# Mutating a nanobody against a Campylobacter nucleotidyl transferase domain

The nanobody covered a largely hydrophobic surface, formed by strands, neighbouring helices and loops, on a polymerase nucleotidyl transferase domain-containing protein from Campylobacter. All structures and outcomes here were computed predictions, not laboratory measurements.

Target sequence: MLGVTKLGLFGSYAKGKEDAFSDIDIVIETDAKKMVKSLGNPFLVVTFLDDFRKSVSDKFGVLVDICDTTSMSAQIKEELVKGAIYV

Starting nanobody: QVKLQQSGGGLVQPGGSLRLSCAASESSFFILSMGWYRQAPGNQRELVATIISGGKIKYADSVKGRFTISRDNAKNTVYLQMNNLEPGDTAVYYCNLDVISAYLPLEEYWGQGTQVTVSS

Structure prediction before any mutation:
């Protein structure tokens, strides 16, 4: 288990519009200790998420953003990733 | 596991129209892109049209203006409306999905294919 505890889409997907800053906006919540254990160290967690972002961006030729909201209050989440749809 | 069910296709005369559908079963993932590819005998599979999360659409030059991709997010279904069909459009058409889950990275799924034949 990688340690991603929530996965959602927001921005363009939630609005159904092309006018967001990124074409694909991904929100995650993580268990940081679990991710570090799975991937080896904190730098490898950062590298993994950035590599994933780039791979999606390269495949579709679009801007991709990943927003980790784990440490954010509910108020800040609502403001930053308003309308997110989670699985 | 995602299951894709394609429908539509068949035989039409030049100038005719067909509509293809592809419905995805699902629950634990997001569909980031849906699209259509085609393969004629002796050729490599080629892109026809894609629609990504957020609505951005891309068409192959050869179908631009004649084909329209659309989706119904509530039904996890992608459509391809094909107008003014030409013999060169004869091929097996495949729907294609790219999905994500909490396991990252992308997973790719293909439909079973449906034959489109344009012949007088």
């Amino acid at each position: 288990m990688l340690g991603v505890t929530k996965l959602g889409l927001f921005g363009s997907y939630a609005k159904g519009k092309e006018d967001a800053f990124s074409d694909i906006d991904i929100v995650i919540e993580t268990d940081a200790k679990k991710m570090v254990k799975s991937l080896g160290n904190p730098f490898l967690v950062v590298t993994f998420l950035d590599d994933f972002r780039k791979s999606v961006s390269d495949k579709f030729g679009v801007l991709v953003d990943i927003c980790d909201t784990t440490s954010m209050s509910a108020q800040i989440k609502e403001e930053l990733v308003k309308g997110a749809i989670y699985v | 596991q995602v299951k894709l069910q394609q429908s539509g296709g068949g035989l039409v005369q030049p100038g005719g129209s067909l509509r293809l559908s592809c419905a995805a079963s699902e629950s634990s993932f997001f569909i980031l892109s849906m699209g259509w590819y085609r393969q004629a005998p002796g050729n490599q599979r080629e892109l026809v049209a894609t629609i990504i999360s957020g609505g951005k659409i891309k068409y192959a030059d050869s179908v631009k203006g004649r084909f329209t991709i659309s989706r119904d997010n509530a039904k996890n279904t992608v459509y391809l409306q094909m107008n003014n069909l030409e013999p060169g459009d004869t091929a097996v058409y495949y729907c294609n999905l790219d999905v994500i889950s909490a396991y990252l990275p992308l997973e790719e799924y293909w439909g079973q294919g449906t034959q489109v034949t344009v012949s007088s």

Residues are numbered sequentially along each chain, not by an antibody scheme. Mutations were always in the binder, and each candidate was compared with its parent, the best design up to that point.

## 1. I52→F + G54→N

The model suggested that I52→F + G54→N left affinity far lower than before. In the parent's CDR2, I52 rested on target F60, while G54 made no steady contact. The candidate had no reliable pose. A rigid ring at 52 may have crowded F60, but the two effects could not be separated.

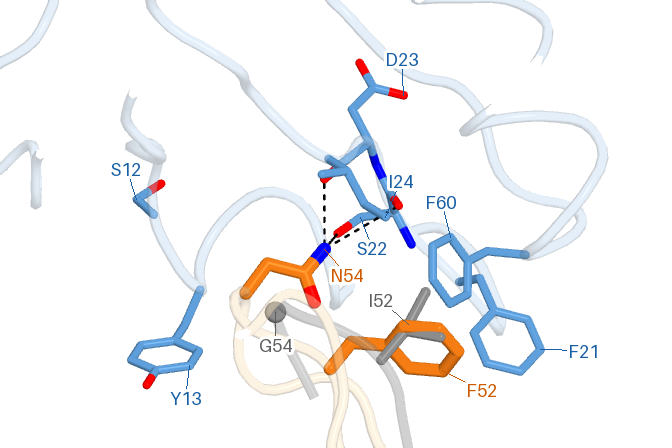
I52→F and G54→N near target S22, D23, I24 and F60, with old side chains gray, new ones orange and target residues blue. Dashes in these pictures mark polar contacts in a single prediction; only those that persist from model to model count as bonds in the text.

## 2. G55→Y + L106→F

G55→Y + L106→F was a probable large impairment to binding. Binder G55 had no lasting contact, whereas L106 in CDR3 lay against target V56 and F60. The candidate could not be placed with confidence. That helical surface may suit leucine's shape specifically, or tyrosine may have strained CDR2.

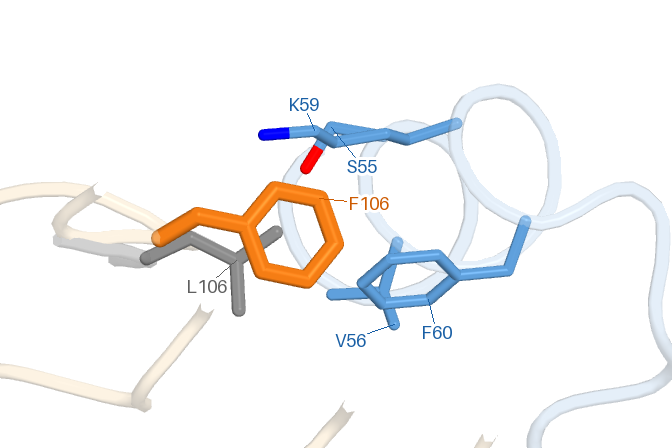
L106→F, laid onto the parent's pose, beside target V56, K59 and F60.

## 3. S28→P + E108→V

Carrying S28→P + E108→V, the binder was predicted to bind less well than the parent. Binder S28 had only grazed target V87, but E108 had formed a salt bridge with target K59. No dependable pose emerged. Valine cannot pair with lysine, and proline may also have constrained CDR1.

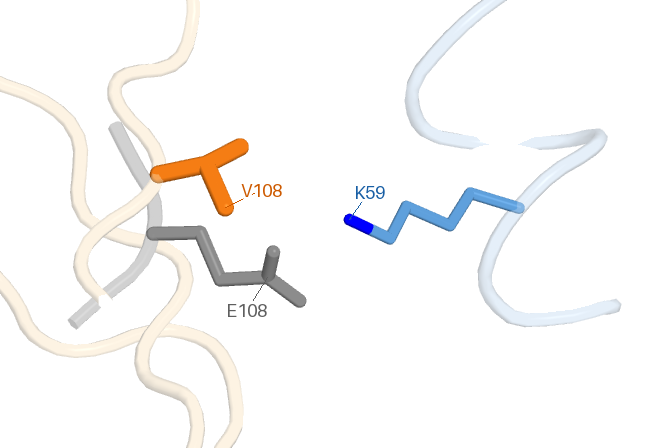
E108→V beside target K59.

## 4. L104→S + L106→M

With L104→S + L106→M, predicted binding fell sharply. Binder L104 had nestled among target V4, F48 and F52, with L106 on V56 and F60. The model found no convincing placement. Small, polar serine probably left the first patch uncovered, although methionine may have contributed.

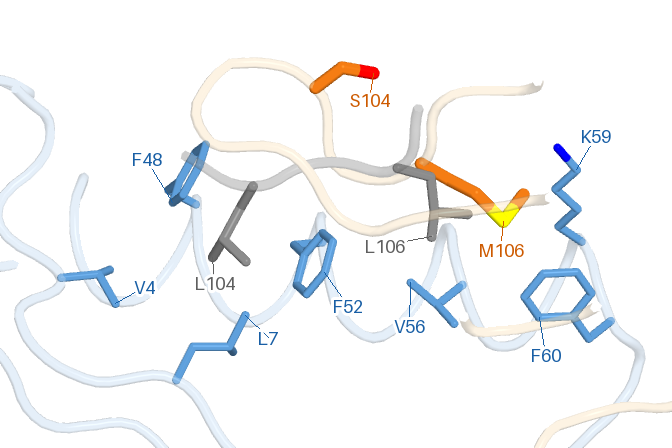
L104→S and L106→M, laid onto the parent's pose, among target V4, F48, F52, V56 and F60.

## 5. F29→G + S101→Y

F29→G + S101→Y amounted to a neutral change in predicted binding. Before and after, binder position 29 only brushed target V87, and 101 only brushed L7. Binder F30 lost its contact with L7. Tolerance of such large size changes suggested that both positions were peripheral, and the parent was retained.

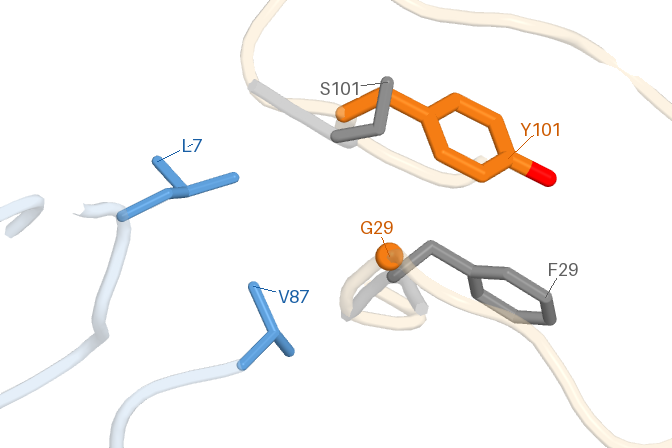
F29→G and S101→Y near target L7 and V87.

## 6. F30→L + L32→M

The model suggested that F30→L + L32→M raised affinity. In CDR1, L30 kept phenylalanine's contacts with target L7, G8, L9 and V87, but gave up I85 and Y86. M32 retained L9 and also reached F60. Flexible methionine may have bridged strand and helix, though neither mutation was tested alone. This candidate became the parent.

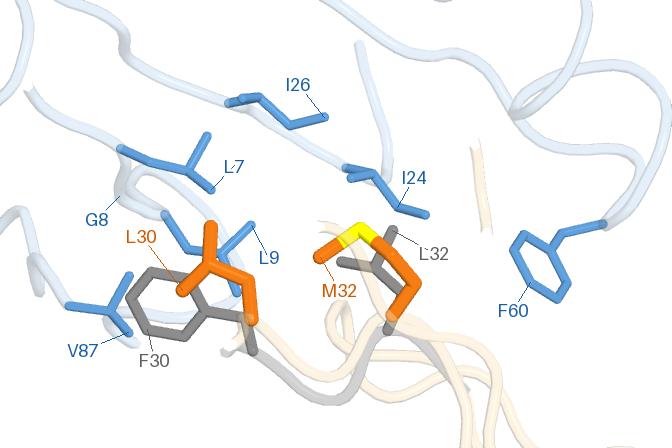
F30→L and L32→M among target L7, G8, L9, F60 and V87.

## 7. L30→K + S101→D

L30→K + S101→D was a probable severe impairment to binding. Binder L30 had covered target L7, G8, L9 and V87, and S101 had lain at the edge of L7. The candidate's placement was uncertain. Both mutations brought charge toward nonpolar groups, where shedding water would probably be costly.

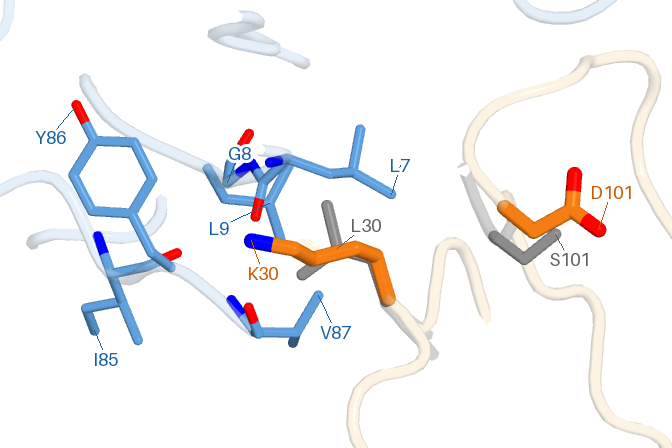
L30→K and S101→D, laid onto the parent's pose, near target L7, G8, L9 and V87.

## 8. G54→N + A102→L

Carrying G54→N + A102→L, the binder improved on the parent in predicted binding. G54 had skimmed target S12 and D23, whereas N54 hydrogen-bonded to the S22 backbone and packed against S22 and I24. Binder position 102 extended its reach from target V4 alone to K6, L7 and V87 as well. Elsewhere, binder L104 gained L7, while I52 lost I24 and Y103 lost M1.

Either the polar anchor or the added hydrophobic coverage could have helped. The result also pointed toward I52→F as the liability in candidate 1, albeit in a different parent. Both mutations were carried forward.

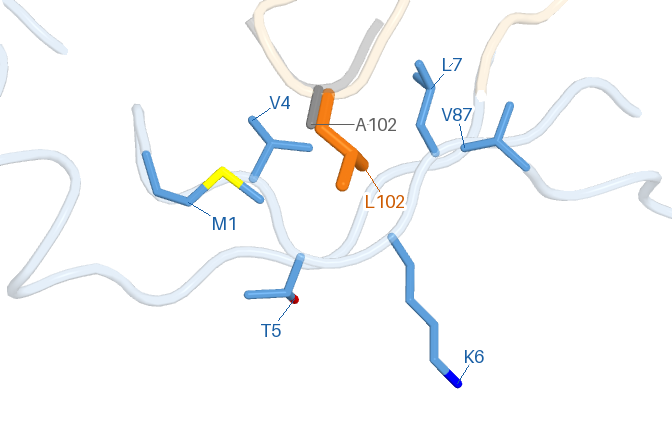
A102→L beside target V4, K6, L7 and V87.

## 9. L30→P + L104→R

With L30→P + L104→R, predicted binding dropped steeply. Binder L30 had lain along target L7 to L9 and V87, and L104 had touched L2, V4, L7, F48 and F52. No credible pose remained. Proline may have distorted CDR1, while arginine brought charge to a hydrophobic cluster.

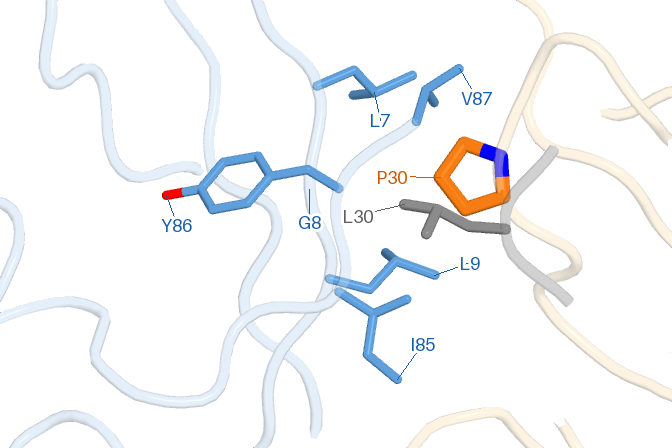
L30→P beside target L7, G8, L9 and V87.

## 10. S33→R + L106→Y

S33→R + L106→Y represented a large downgrade in predicted binding. Binder S33 had contacted target F60, and L106 had spanned V56, K59 and F60. The model could not settle on a pose. Both replacements may have been too bulky around F60, and arginine may also have been repelled by K59.

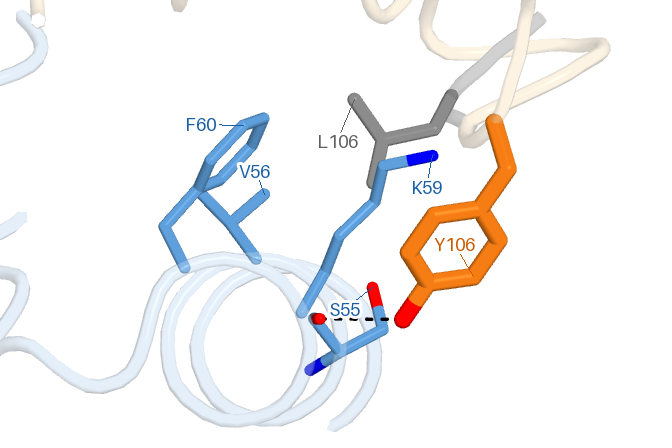
L106→Y beside target V56, K59 and F60.

## 11. S53→I + K56→R + Y103→N + P105→E

The model suggested that S53→I + K56→R + Y103→N + P105→E left affinity higher than before. Binder I53 packed against target L9, Y13 and I24, where serine had made only glancing contacts. K56 had leaned on V62, whereas R56 lay on A20 and hydrogen-bonded to the backbone of F60 and G61. N103 replaced tyrosine's faint contacts with a hydrogen bond to the L2 backbone. E105 gave up proline's packing on F48 and scarcely reached F52.

Binder framework residues joined in, R71 forming a salt bridge with target E18 and N73 a hydrogen bond with Y13. Binder L30 exchanged G8 for I26, M32 lost L9, and I52 lost V62. New packing and backbone bonds plausibly outweighed the losses, but no single mutation could be credited. All four were carried forward.

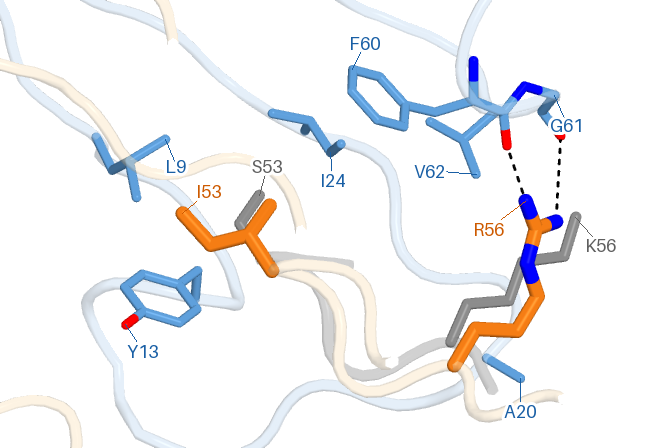
S53→I and K56→R among target L9, Y13, A20, I24, F60 and G61.

## 12. F29→Y + S33→L

F29→Y + S33→L probably made no difference to modelled binding. Binder Y29 stayed marginal to target V87, and L33 contacted F60 as serine had. Position 33 apparently had room for a moderate, uncharged side chain, but leucine found no new partner. The parent was kept.

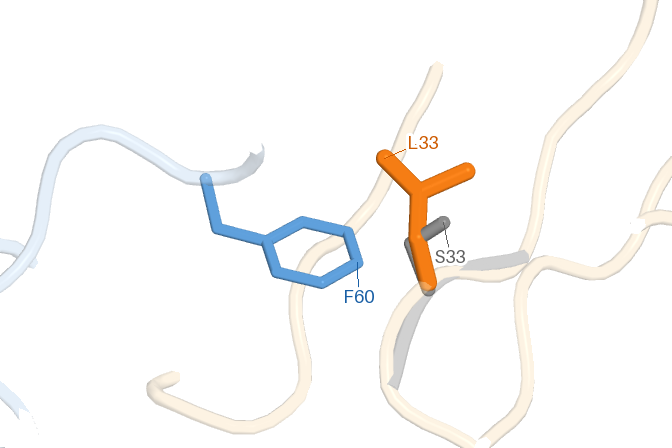
S33→L beside target F60.

## 13. L30→V + N54→D

Carrying L30→V + N54→D, the binder was impaired in predicted binding. The shorter V30 no longer reached target I26. N54 had hydrogen-bonded to the backbone of target D19 and S22, whereas D54 merely packed against Y13. Binder I52 lost F60, and N73 and N103 lost their hydrogen bonds. Aspartate's charge may have been unwelcome near target E18 and D19, though valine could have shared the cost.

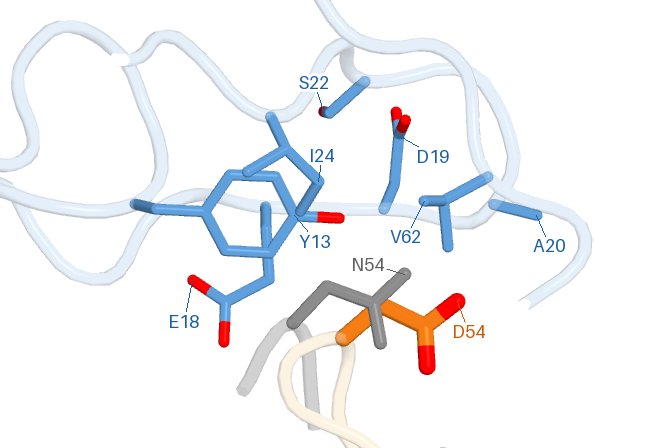
N54→D near target Y13, E18, D19 and S22.

## 14. S27→D + D98→Y

With S27→D + D98→Y, predicted binding stayed about level. Binder position 27 lost a slight contact with target V87. Y98 replaced aspartate's salt bridge to target K59 with a hydrogen bond and packing, and still touched F60. Binder R71 lost E18, and L106 lost V56. The ring may have compensated for the missing charge pair, but the parent stood.

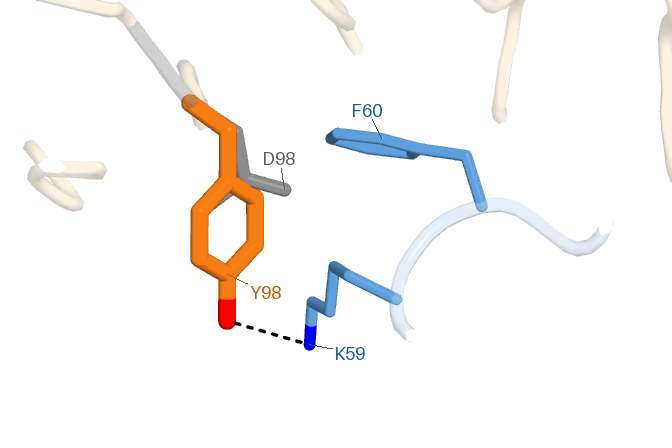
D98→Y beside target K59 and F60.

## 15. I53→W + G55→R + N103→Q + L104→W

I53→W + G55→R + N103→Q + L104→W was a major downgrade in predicted binding. Binder W104 kept leucine's partners and added target I26, I28, L49 and I66. Q103 preserved the bond to L2, and binder L102 and L106 gained K6 and F52, respectively.

In CDR2, W53 lost target I24, and R55 lay on E18, where glycine had had no steady partner. The bonds from binder N54 to S22, R56 to F60 and R71 to E18 disappeared. The added bulk may have displaced this polar network, and broader contact did not ensure a better fit.

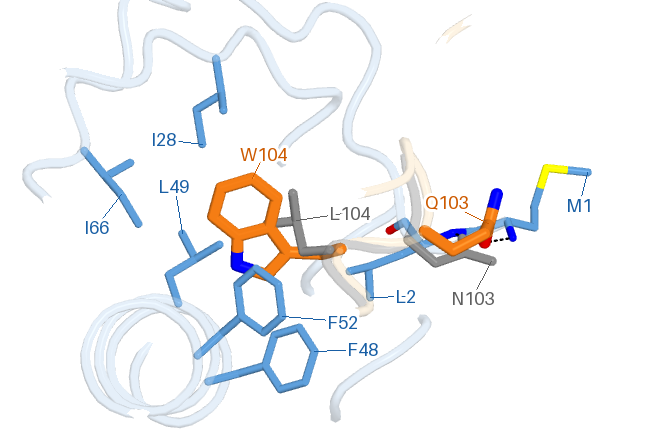
N103→Q and L104→W among target L2, I28, F48, L49, F52 and I66.

## 16. L30→I + S33→L + I52→L + N54→V

The model suggested that L30→I + S33→L + I52→L + N54→V left affinity about where it was. Binder I30 lost target I26, while positions 33 and 52 stayed on F60. V54 traded asparagine's hydrogen bonds for packing on I24, which binder I53 relinquished. The R71 salt bridge was also lost. The contacts did not explain why these losses were tolerated, and the parent was retained.

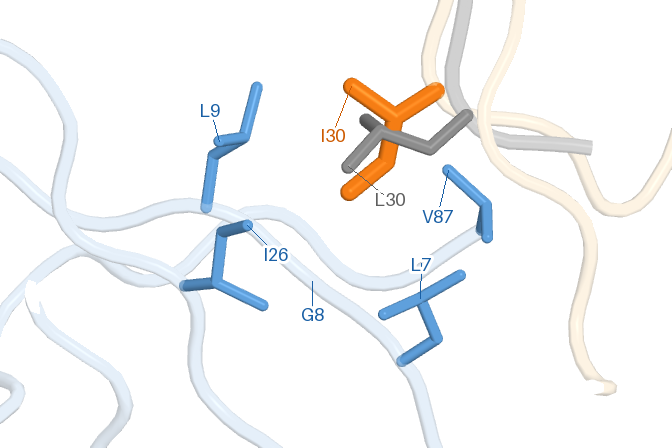
L30→I beside target L7, L9, I26 and V87.

## The final design and the target's preferences

Candidate 11 was the best overall, with a confidently modelled interface and far better predicted binding than the start. It combined F30→L + L32→M + S53→I + G54→N + K56→R + A102→L + Y103→N + P105→E.

Final sequence: QVKLQQSGGGLVQPGGSLRLSCAASESSFLIMSMGWYRQAPGNQRELVATIIINGRIKYADSVKGRFTISRDNAKNTVYLQMNNLEPGDTAVYYCNLDVISLNLELEEYWGQGTQVTVSS

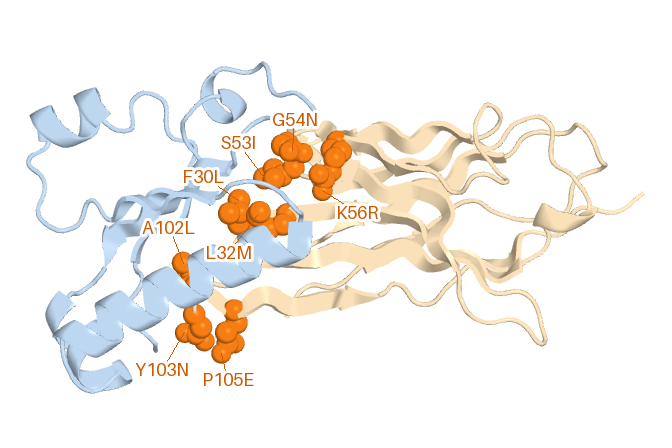
The final complex, with the target pale blue, the binder pale orange and side chains differing from the start as orange spheres.

The predictions favored medium-sized hydrophobic side chains at the centre of the interface. Binder L30 and L102 covered the strand around target L7, M32 touched I24 and F60, and I53 met L9, Y13 and I24. Binder I100, L104 and L106 covered the helical face from F48 to F60, and either isoleucine or leucine served at 52. Every candidate that replaced L104 or L106 fared far worse, though always alongside other mutations.

At the rim, the favored design bonded to the target's backbone through N54, R56 and N103, and paired binder D98 with target K59 and R71 with E18. These bonds were not all essential, since candidates with V54 or Y98 held level. Binder positions 27 and 29 appeared permissive.

Subject to the same caution about combined mutations, the predictions argued against charge or proline at binder position 30, arginine at 33, an aromatic ring at 52, aspartate at 54, bulk at 55 and loss of the acid at 108. They favored close-fitting aliphatic side chains over larger ones that simply touched more of the target.